# Tuning a minibinder against a gamma-glutamylcyclotransferase family protein

The target is a gamma-glutamylcyclotransferase family protein from Bacillaceae, and the sequence shown may be just one domain of it.

Target sequence: MSTQTYLVFVYGTLRKGGSNNHYLKKAKLISLTAWLYGELHDTGYGYPVLKEHSHRTVTGELYEVTSDELVKLDQLEDYVADRSSNEYERVKKTVYTDEGEQEVFVYMAGEKLVNCSKIIEENDWMLYMKR

The starting binder is a 72-residue miniprotein that meets the target with two helices.

Starting binder: DLEEELERAREEVLRLSAEFIERFQEYRERGMTPEAQEELAPMRERQDEALLRFYRLDAAADEEDEAAARRQ

Here is the predicted structure of the unmutated complex.
Amino acid sequence: MSTQTYLVFVYGTLRKGGSNNHYLKKAKLISLTAWLYGELHDTGYGYPVLKEHSHRTVTGELYEVTSDELVKLDQLEDYVADRSSNEYERVKKTVYTDEGEQEVFVYMAGEKLVNCSKIIEENDWMLYMKR
Amino acid sequence: DLEEELERAREEVLRLSAEFIERFQEYRERGMTPEAQEELAPMRERQDEALLRFYRLDAAADEEDEAAARRQ
Repeated sequence: MSTQTYLVFVYGTLRKGGSNNHYLKKAKLISLTAWLYGELHDTGYGYPVLKEHSHRTVTGELYEVTSDELVKLDQLEDYVADRSSNEYERVKKTVYTDEGEQEVFVYMAGEKLVNCSKIIEENDWMLYMKR
Repeated sequence: DLEEELERAREEVLRLSAEFIERFQEYRERGMTPEAQEELAPMRERQDEALLRFYRLDAAADEEDEAAARRQ
């Protein structure tokens, strides 16, 4: 069986304090405070979506997950490879920590969420939900 | 009181994250040396500590709200 692992950056309900963090309860937390360039929008459904932005920054968490865990995350995020109607697309993005930068998986806006336009000014879901 | 403490914790997380990212960007422009990483590490530790405190206060506030709702 594969021992392959993957790095995943999470910025919403999967974060340590979020409602879906249980999907990561056995995953190894690599960094509690990683960041990337991007902009969070409020979907209006109780979760955020990440879009490209050249200047704004999003703080989130970096986890190391197994192949099995990644499959379950894909299911939660409604990501299917080579399907055009996903809610999220799993892509590689550069993420930064105090140790430098690395390319990791991130779930960004897919076709179903690309038109969400309500900007989260804090650019941090957990803090936005408690304002 | 708990609500005020939560708001202060929230503001502290925002501030520390902005400080870390600003300092990181300055070092990225000049080069990410081991010395830069040594300066950034304690800043990240402060971010982590602040975020965990925020999460603990948030959980306590949720429990207090749930208890009050059950008593009504």

The site on the target spans strand residues such as W35, Y37 and Y96, loops bearing R15–G17, L32–T33 and T97–G100, and a helix carrying M126, L127 and K130. All structures here are models, and every effect on binding is an estimate untested by experiment.

Each round makes one mutation in the parent sequence, the best design up to that point. Mutated positions always belong to the binder.

## Round 1: F54→T

F54, in helix 2, rests against the target's M126, L127 and K130. If you make F54→T in this binder, predicted binding drops sharply, so the parent sequence stays.

The mutant cannot be placed on the target with confidence. Threonine is probably too small and polar to cover the greasy patch beneath the ring.

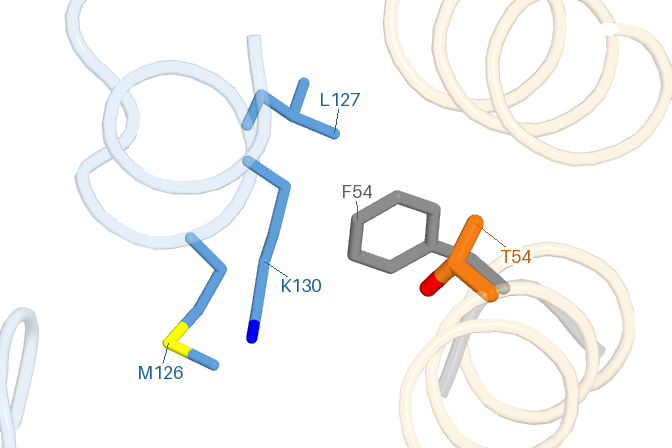
F54→T beside target M126, L127 and K130, with the old side chain in gray, the new one in orange and target residues in blue. Throughout, dashed lines are the polar contacts of just the one model drawn; a bond that most other predictions lack is treated as absent in the text.

## Round 2: Q37→H

Q37, in helix 2, leans on target E99 and hydrogen-bonds to its backbone. It would seem that Q37→H leaves predicted affinity about where it was, and the mutation is not kept.

Histidine only grazes target D98 and E99, while binder Y55 gains a hydrogen bond to target R15. The lost backbone bond may be worth little, or the gain may offset it.

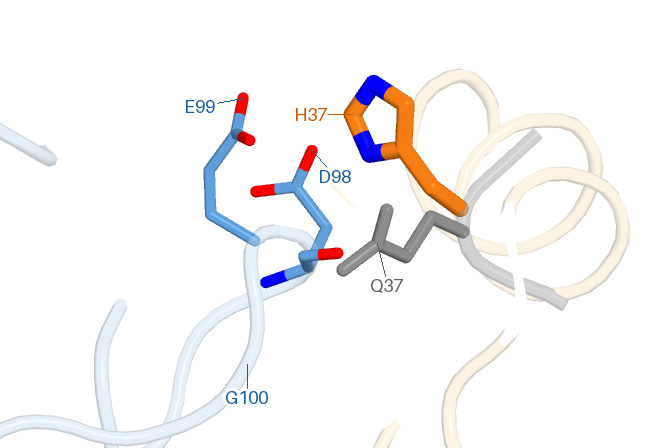
Q37→H near target D98, E99 and G100.

## Round 3: F24→Y

F24, in helix 1, nestles among target W35, Y96, T97 and G100. In this model, F24→Y appears to leave the binder better at binding the target, and the mutant becomes the parent sequence.

Tyrosine keeps the contacts with W35, Y96 and T97 and adds a hydrogen bond to the T97 backbone, although binder Q37 loses its bond to target E99. The added hydroxyl likely satisfies a polar backbone group without sacrificing aromatic packing.

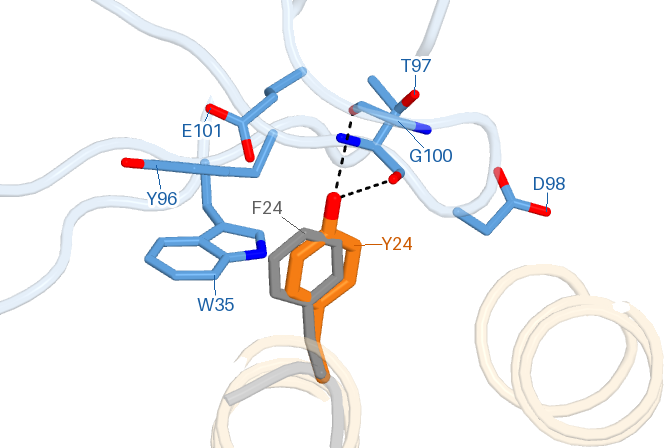
F24→Y among target W35, Y96, T97 and G100.

## Round 4: F20→L

F20, in helix 1, lies against target W35 and D98. If you make F20→L, computed binding falls steeply, and the mutation is dropped.

No reliable bound arrangement emerges. Leucine is also hydrophobic, which suggests that the size or flat face of the ring matters beside W35.

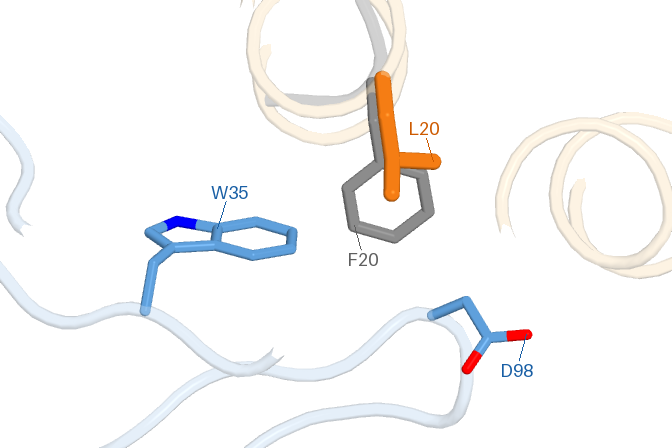
F20→L next to target W35 and D98.

## Round 5: R10→A

R10, in helix 1, forms a salt bridge with target E122, hydrogen-bonds to the L127 backbone, and touches L127 and the similarly charged R131. R10→A would seem to lower predicted affinity, so arginine stays.

Alanine makes only a glancing contact with L127. It presumably lacks both the reach and the polar tip needed here.

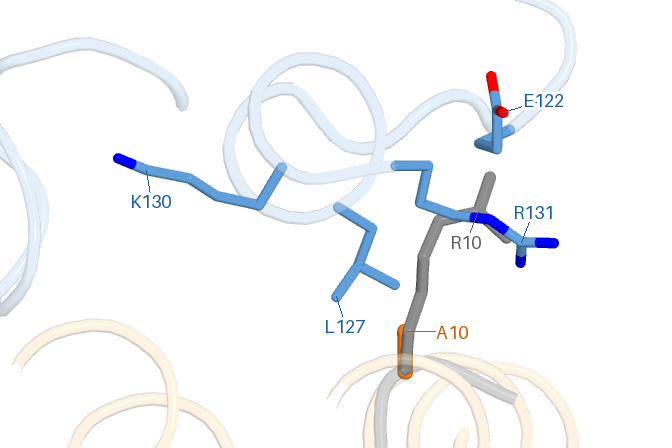
R10→A with target E122, L127, K130 and R131.

## Round 6: Q25→M

Q25, in helix 1, sits against target W35 and hydrogen-bonds to Y37. In this model, Q25→M appears to make the binder worse at binding, and the parent sequence stands.

Methionine touches both rings but loses the hydrogen bond. Nonpolar contact apparently cannot replace what the amide offers Y37.

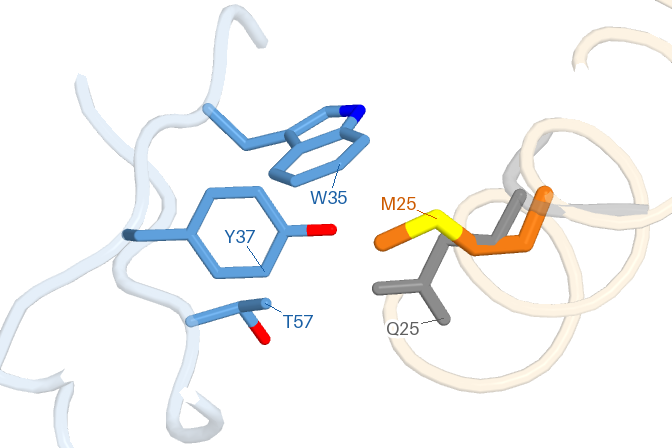
Q25→M beside target W35 and Y37.

## Round 7: Q37→E

In the current parent sequence, Q37 just brushes target D98 and E99. If you make Q37→E, predicted binding goes down a long way, and glutamine is retained.

The model finds no convincing placement for this mutant. Since histidine is tolerated here, the likely problem is a negative charge facing two acidic residues. Even a position with little contact can be sensitive to charge.

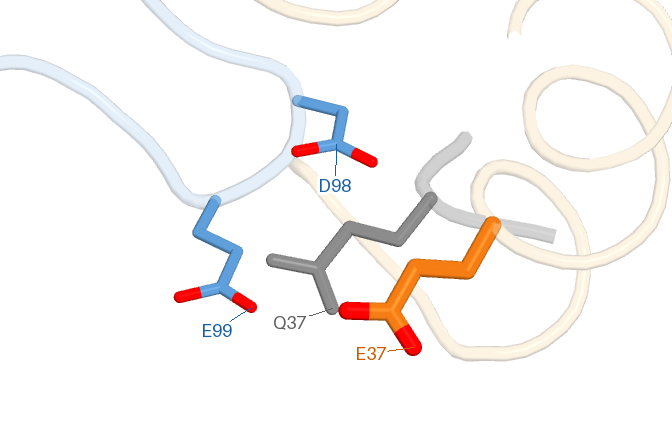
Q37→E near target D98 and E99.

## Round 8: F20→Q

Here the F20 ring, which contacts target W35 and D98, gives way to a polar side chain. It would seem that F20→Q leaves computed affinity lower, so it is discarded.

Glutamine skims target T33 and D98 and no longer meets W35. Elsewhere, binder S17 gains a hydrogen bond to target T59, and binder Y24 loses packing against target T97. Both replacements at position 20 point to a need for the ring, though the contacts do not explain why leucine fares worse than glutamine.

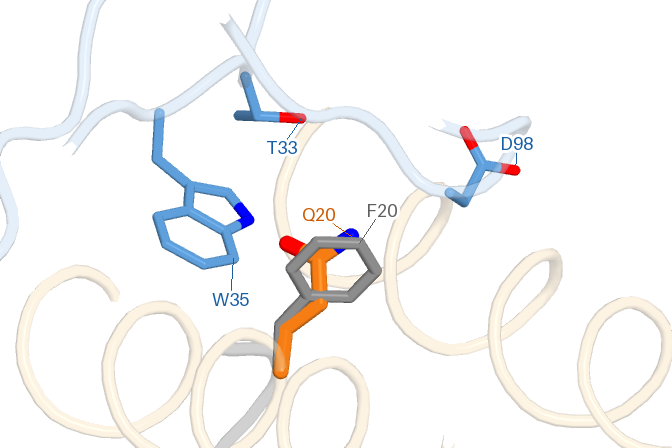
F20→Q with target T33, W35 and D98.

## Round 9: Q47→H

Q47, in helix 2, touches target T33. In this model, Q47→H appears to improve binding, and it joins Y24 in the new parent sequence.

Histidine keeps that contact and adds a hydrogen bond to T33. Binder F20 and R44 now touch T33 too, and binder R10 reaches target K130. The rigid ring may present its polar atoms more favorably and let its neighbors settle closer.

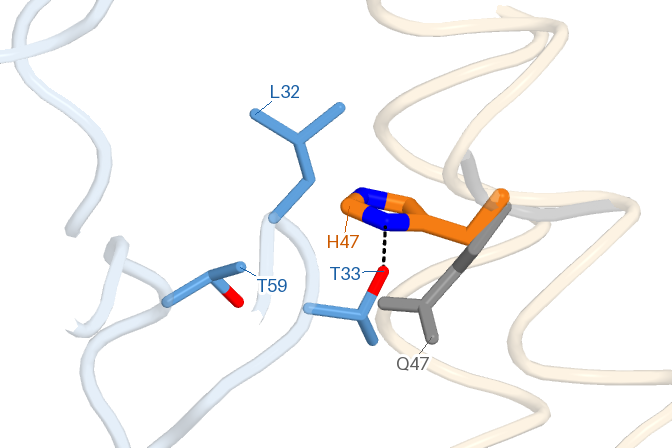
Q47→H beside target L32, T33 and T59.

## Round 10: Y55→L

Y55, in helix 2, hydrogen-bonds to target R15 and E61 and covers K16, G17 and M126. If you make Y55→L, predicted binding stays roughly put, and the parent sequence is unchanged.

Leucine touches only K16, and binder F54 loses contact with target M126. The contacts do not explain why so much can be lost at so little cost.

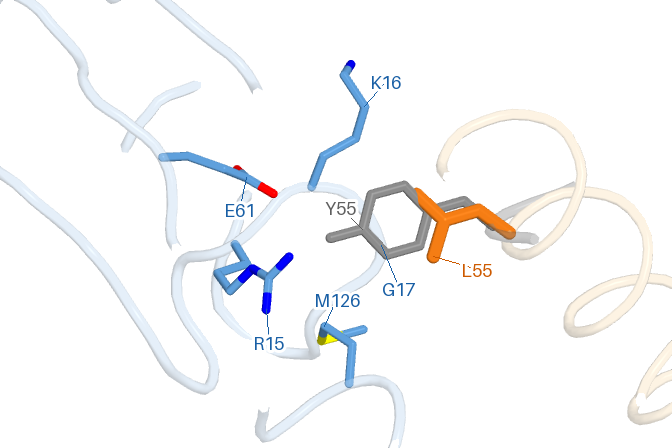
Y55→L with target R15, K16, G17, E61 and M126.

## Round 11: L14→R

L14, in helix 1, lies against target L127. L14→R would seem to leave modeled affinity much as it was, and it is not adopted.

Arginine still touches L127, probably through its nonpolar stem. Binder R10 loses its E122 salt bridge and K130 contact, but escapes the like charge of R131 and bonds to the target's M129 backbone. Binder L6 meets target R131, and binder S17 hydrogen-bonds to target T59. These shifts may cancel out.

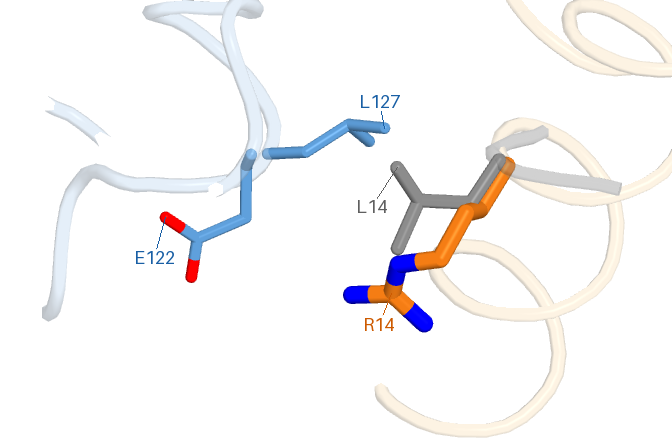
L14→R near target E122 and L127.

## Round 12: R44→S

R44, in helix 2, touches target T33 and forms a salt bridge with D98. In this model, R44→S appears to leave the binder no better or worse at binding, so R44 remains.

Serine contacts both residues and makes a backbone hydrogen bond with T33. This may compensate for the salt bridge, or the bridge may contribute little, as is common when water competes for the charges.

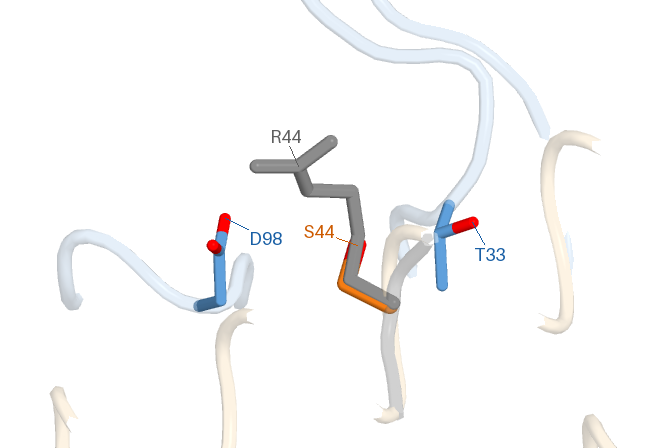
R44→S beside target T33 and D98.

## Round 13: D1→S

D1, at the binder's N-terminus, has no lasting contact with the target. If you make D1→S, expected binding hardly moves, and the mutation is set aside.

Serine has no steady partner either, which likely accounts for the result.

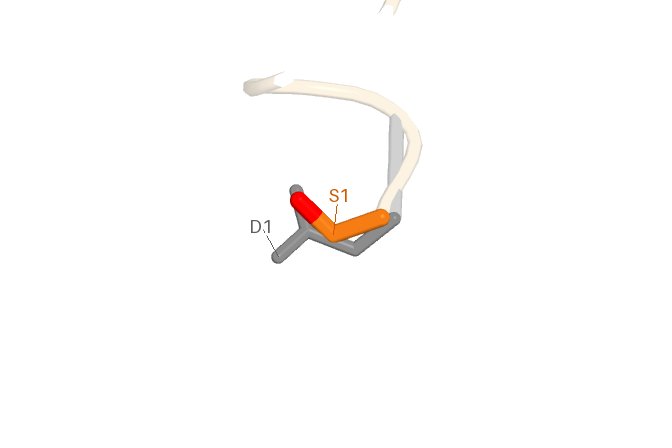
D1→S, with no target residue close enough to be drawn.

## Round 14: D58→N

D58, in helix 2, forms a salt bridge with target K130. It would seem that D58→N leaves predicted affinity essentially level, and the parent sequence holds.

Asparagine hydrogen-bonds to K130 instead, while binder R10 loses touch with that lysine. A neutral partner seems sufficient, perhaps because binder D62 still supplies a negative charge.

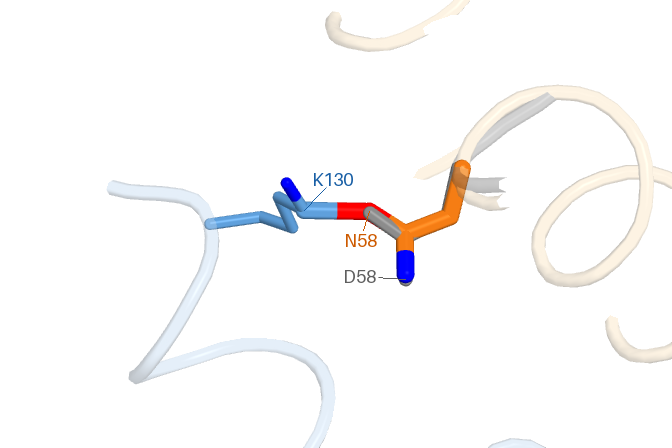
D58→N facing target K130.

## Round 15: L51→I

L51, in helix 2, rests against target L32. In this model, L51→I appears to make little difference to binding, so leucine stays.

Isoleucine makes the same contact. This spot apparently accepts either branching pattern in a hydrophobic side chain of this size.

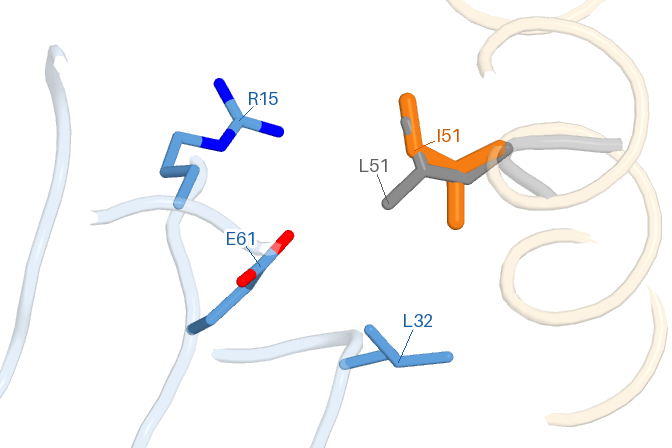
L51→I near target R15, L32 and E61.

## Round 16: Y24→F

Y24 now lies against target W35, Y96 and T97 and hydrogen-bonds to the backbone of T97 and G100. If you make Y24→F, reversing round 3, predicted binding goes down, so tyrosine is kept.

Phenylalanine preserves the packing but forms neither hydrogen bond. The hydroxyl therefore seems to help whether position 47 holds glutamine or histidine.

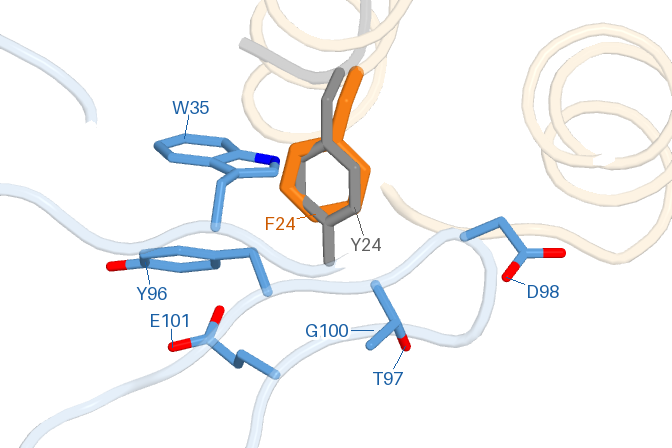
Y24→F among target W35, Y96, T97 and G100.

## Round 17: R10→Y

R10 pairs with target E122, bonds to the L127 backbone and lies along L127, K130 and R131. It would seem that R10→Y leaves predicted affinity far lower, and the mutation is rejected.

Tyrosine touches L127 and hydrogen-bonds to target R15, but arginine's other interactions vanish, and binder Y24 loses its bond to target T97. Alanine also lowers predicted binding, so a long, flexible, charged side chain seems to suit this spot. A stiff ring may additionally nudge the helix out of place.

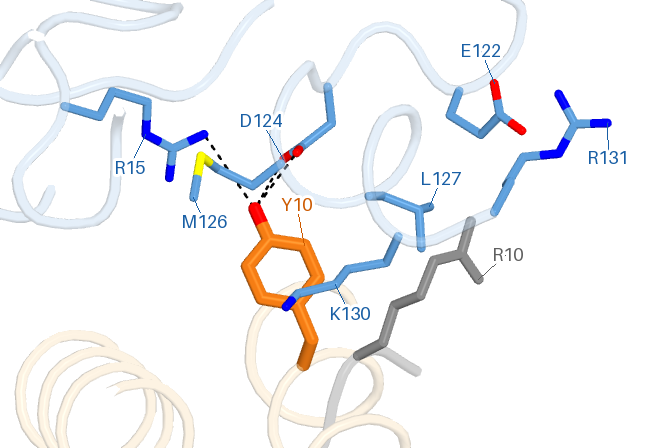
R10→Y with target R15, E122, L127, K130 and R131.

## The resulting design

The best design carries F24→Y and Q47→H. It is predicted to bind far better than the starting binder, and its interface is modeled with confidence.

Final binder: DLEEELERAREEVLRLSAEFIERYQEYRERGMTPEAQEELAPMRERHDEALLRFYRLDAAADEEDEAAARRQ

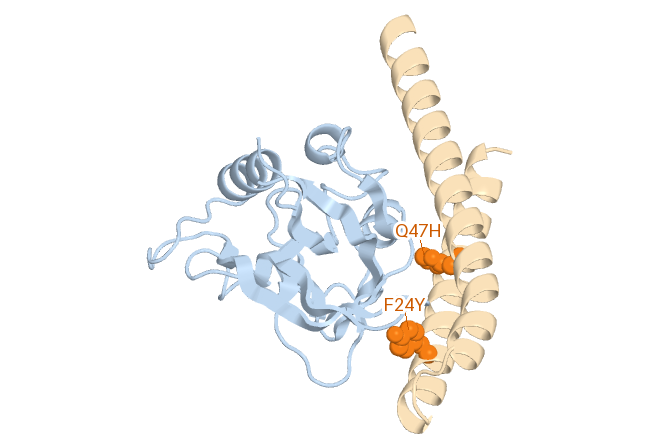
The final complex, with the target in pale blue, the binder in pale orange and the side chains that differ from the start as orange spheres.

## What this target wants from a binder

The predictions favor aromatic anchors on both binder helices: F20 against target W35, Y24 between W35 and the T97 loop, and F54 over M126, L127 and K130. They also favor well-placed polar groups: the Y24 hydroxyl toward the loop backbone, H47 toward target T33, Q25 toward target Y37, and R10 near target E122 and the L127 backbone.

Binder positions 1, 14, 44, 51, 55 and 58 each tolerate the one substitution tried, so a drawn salt bridge or hydrogen bond need not be essential. The predictions argue against losing the rings at 20 or 54, stripping the polar groups from 24 or 25, putting alanine or tyrosine at 10, and placing a negative charge at 37, opposite the target's acidic D98 and E99.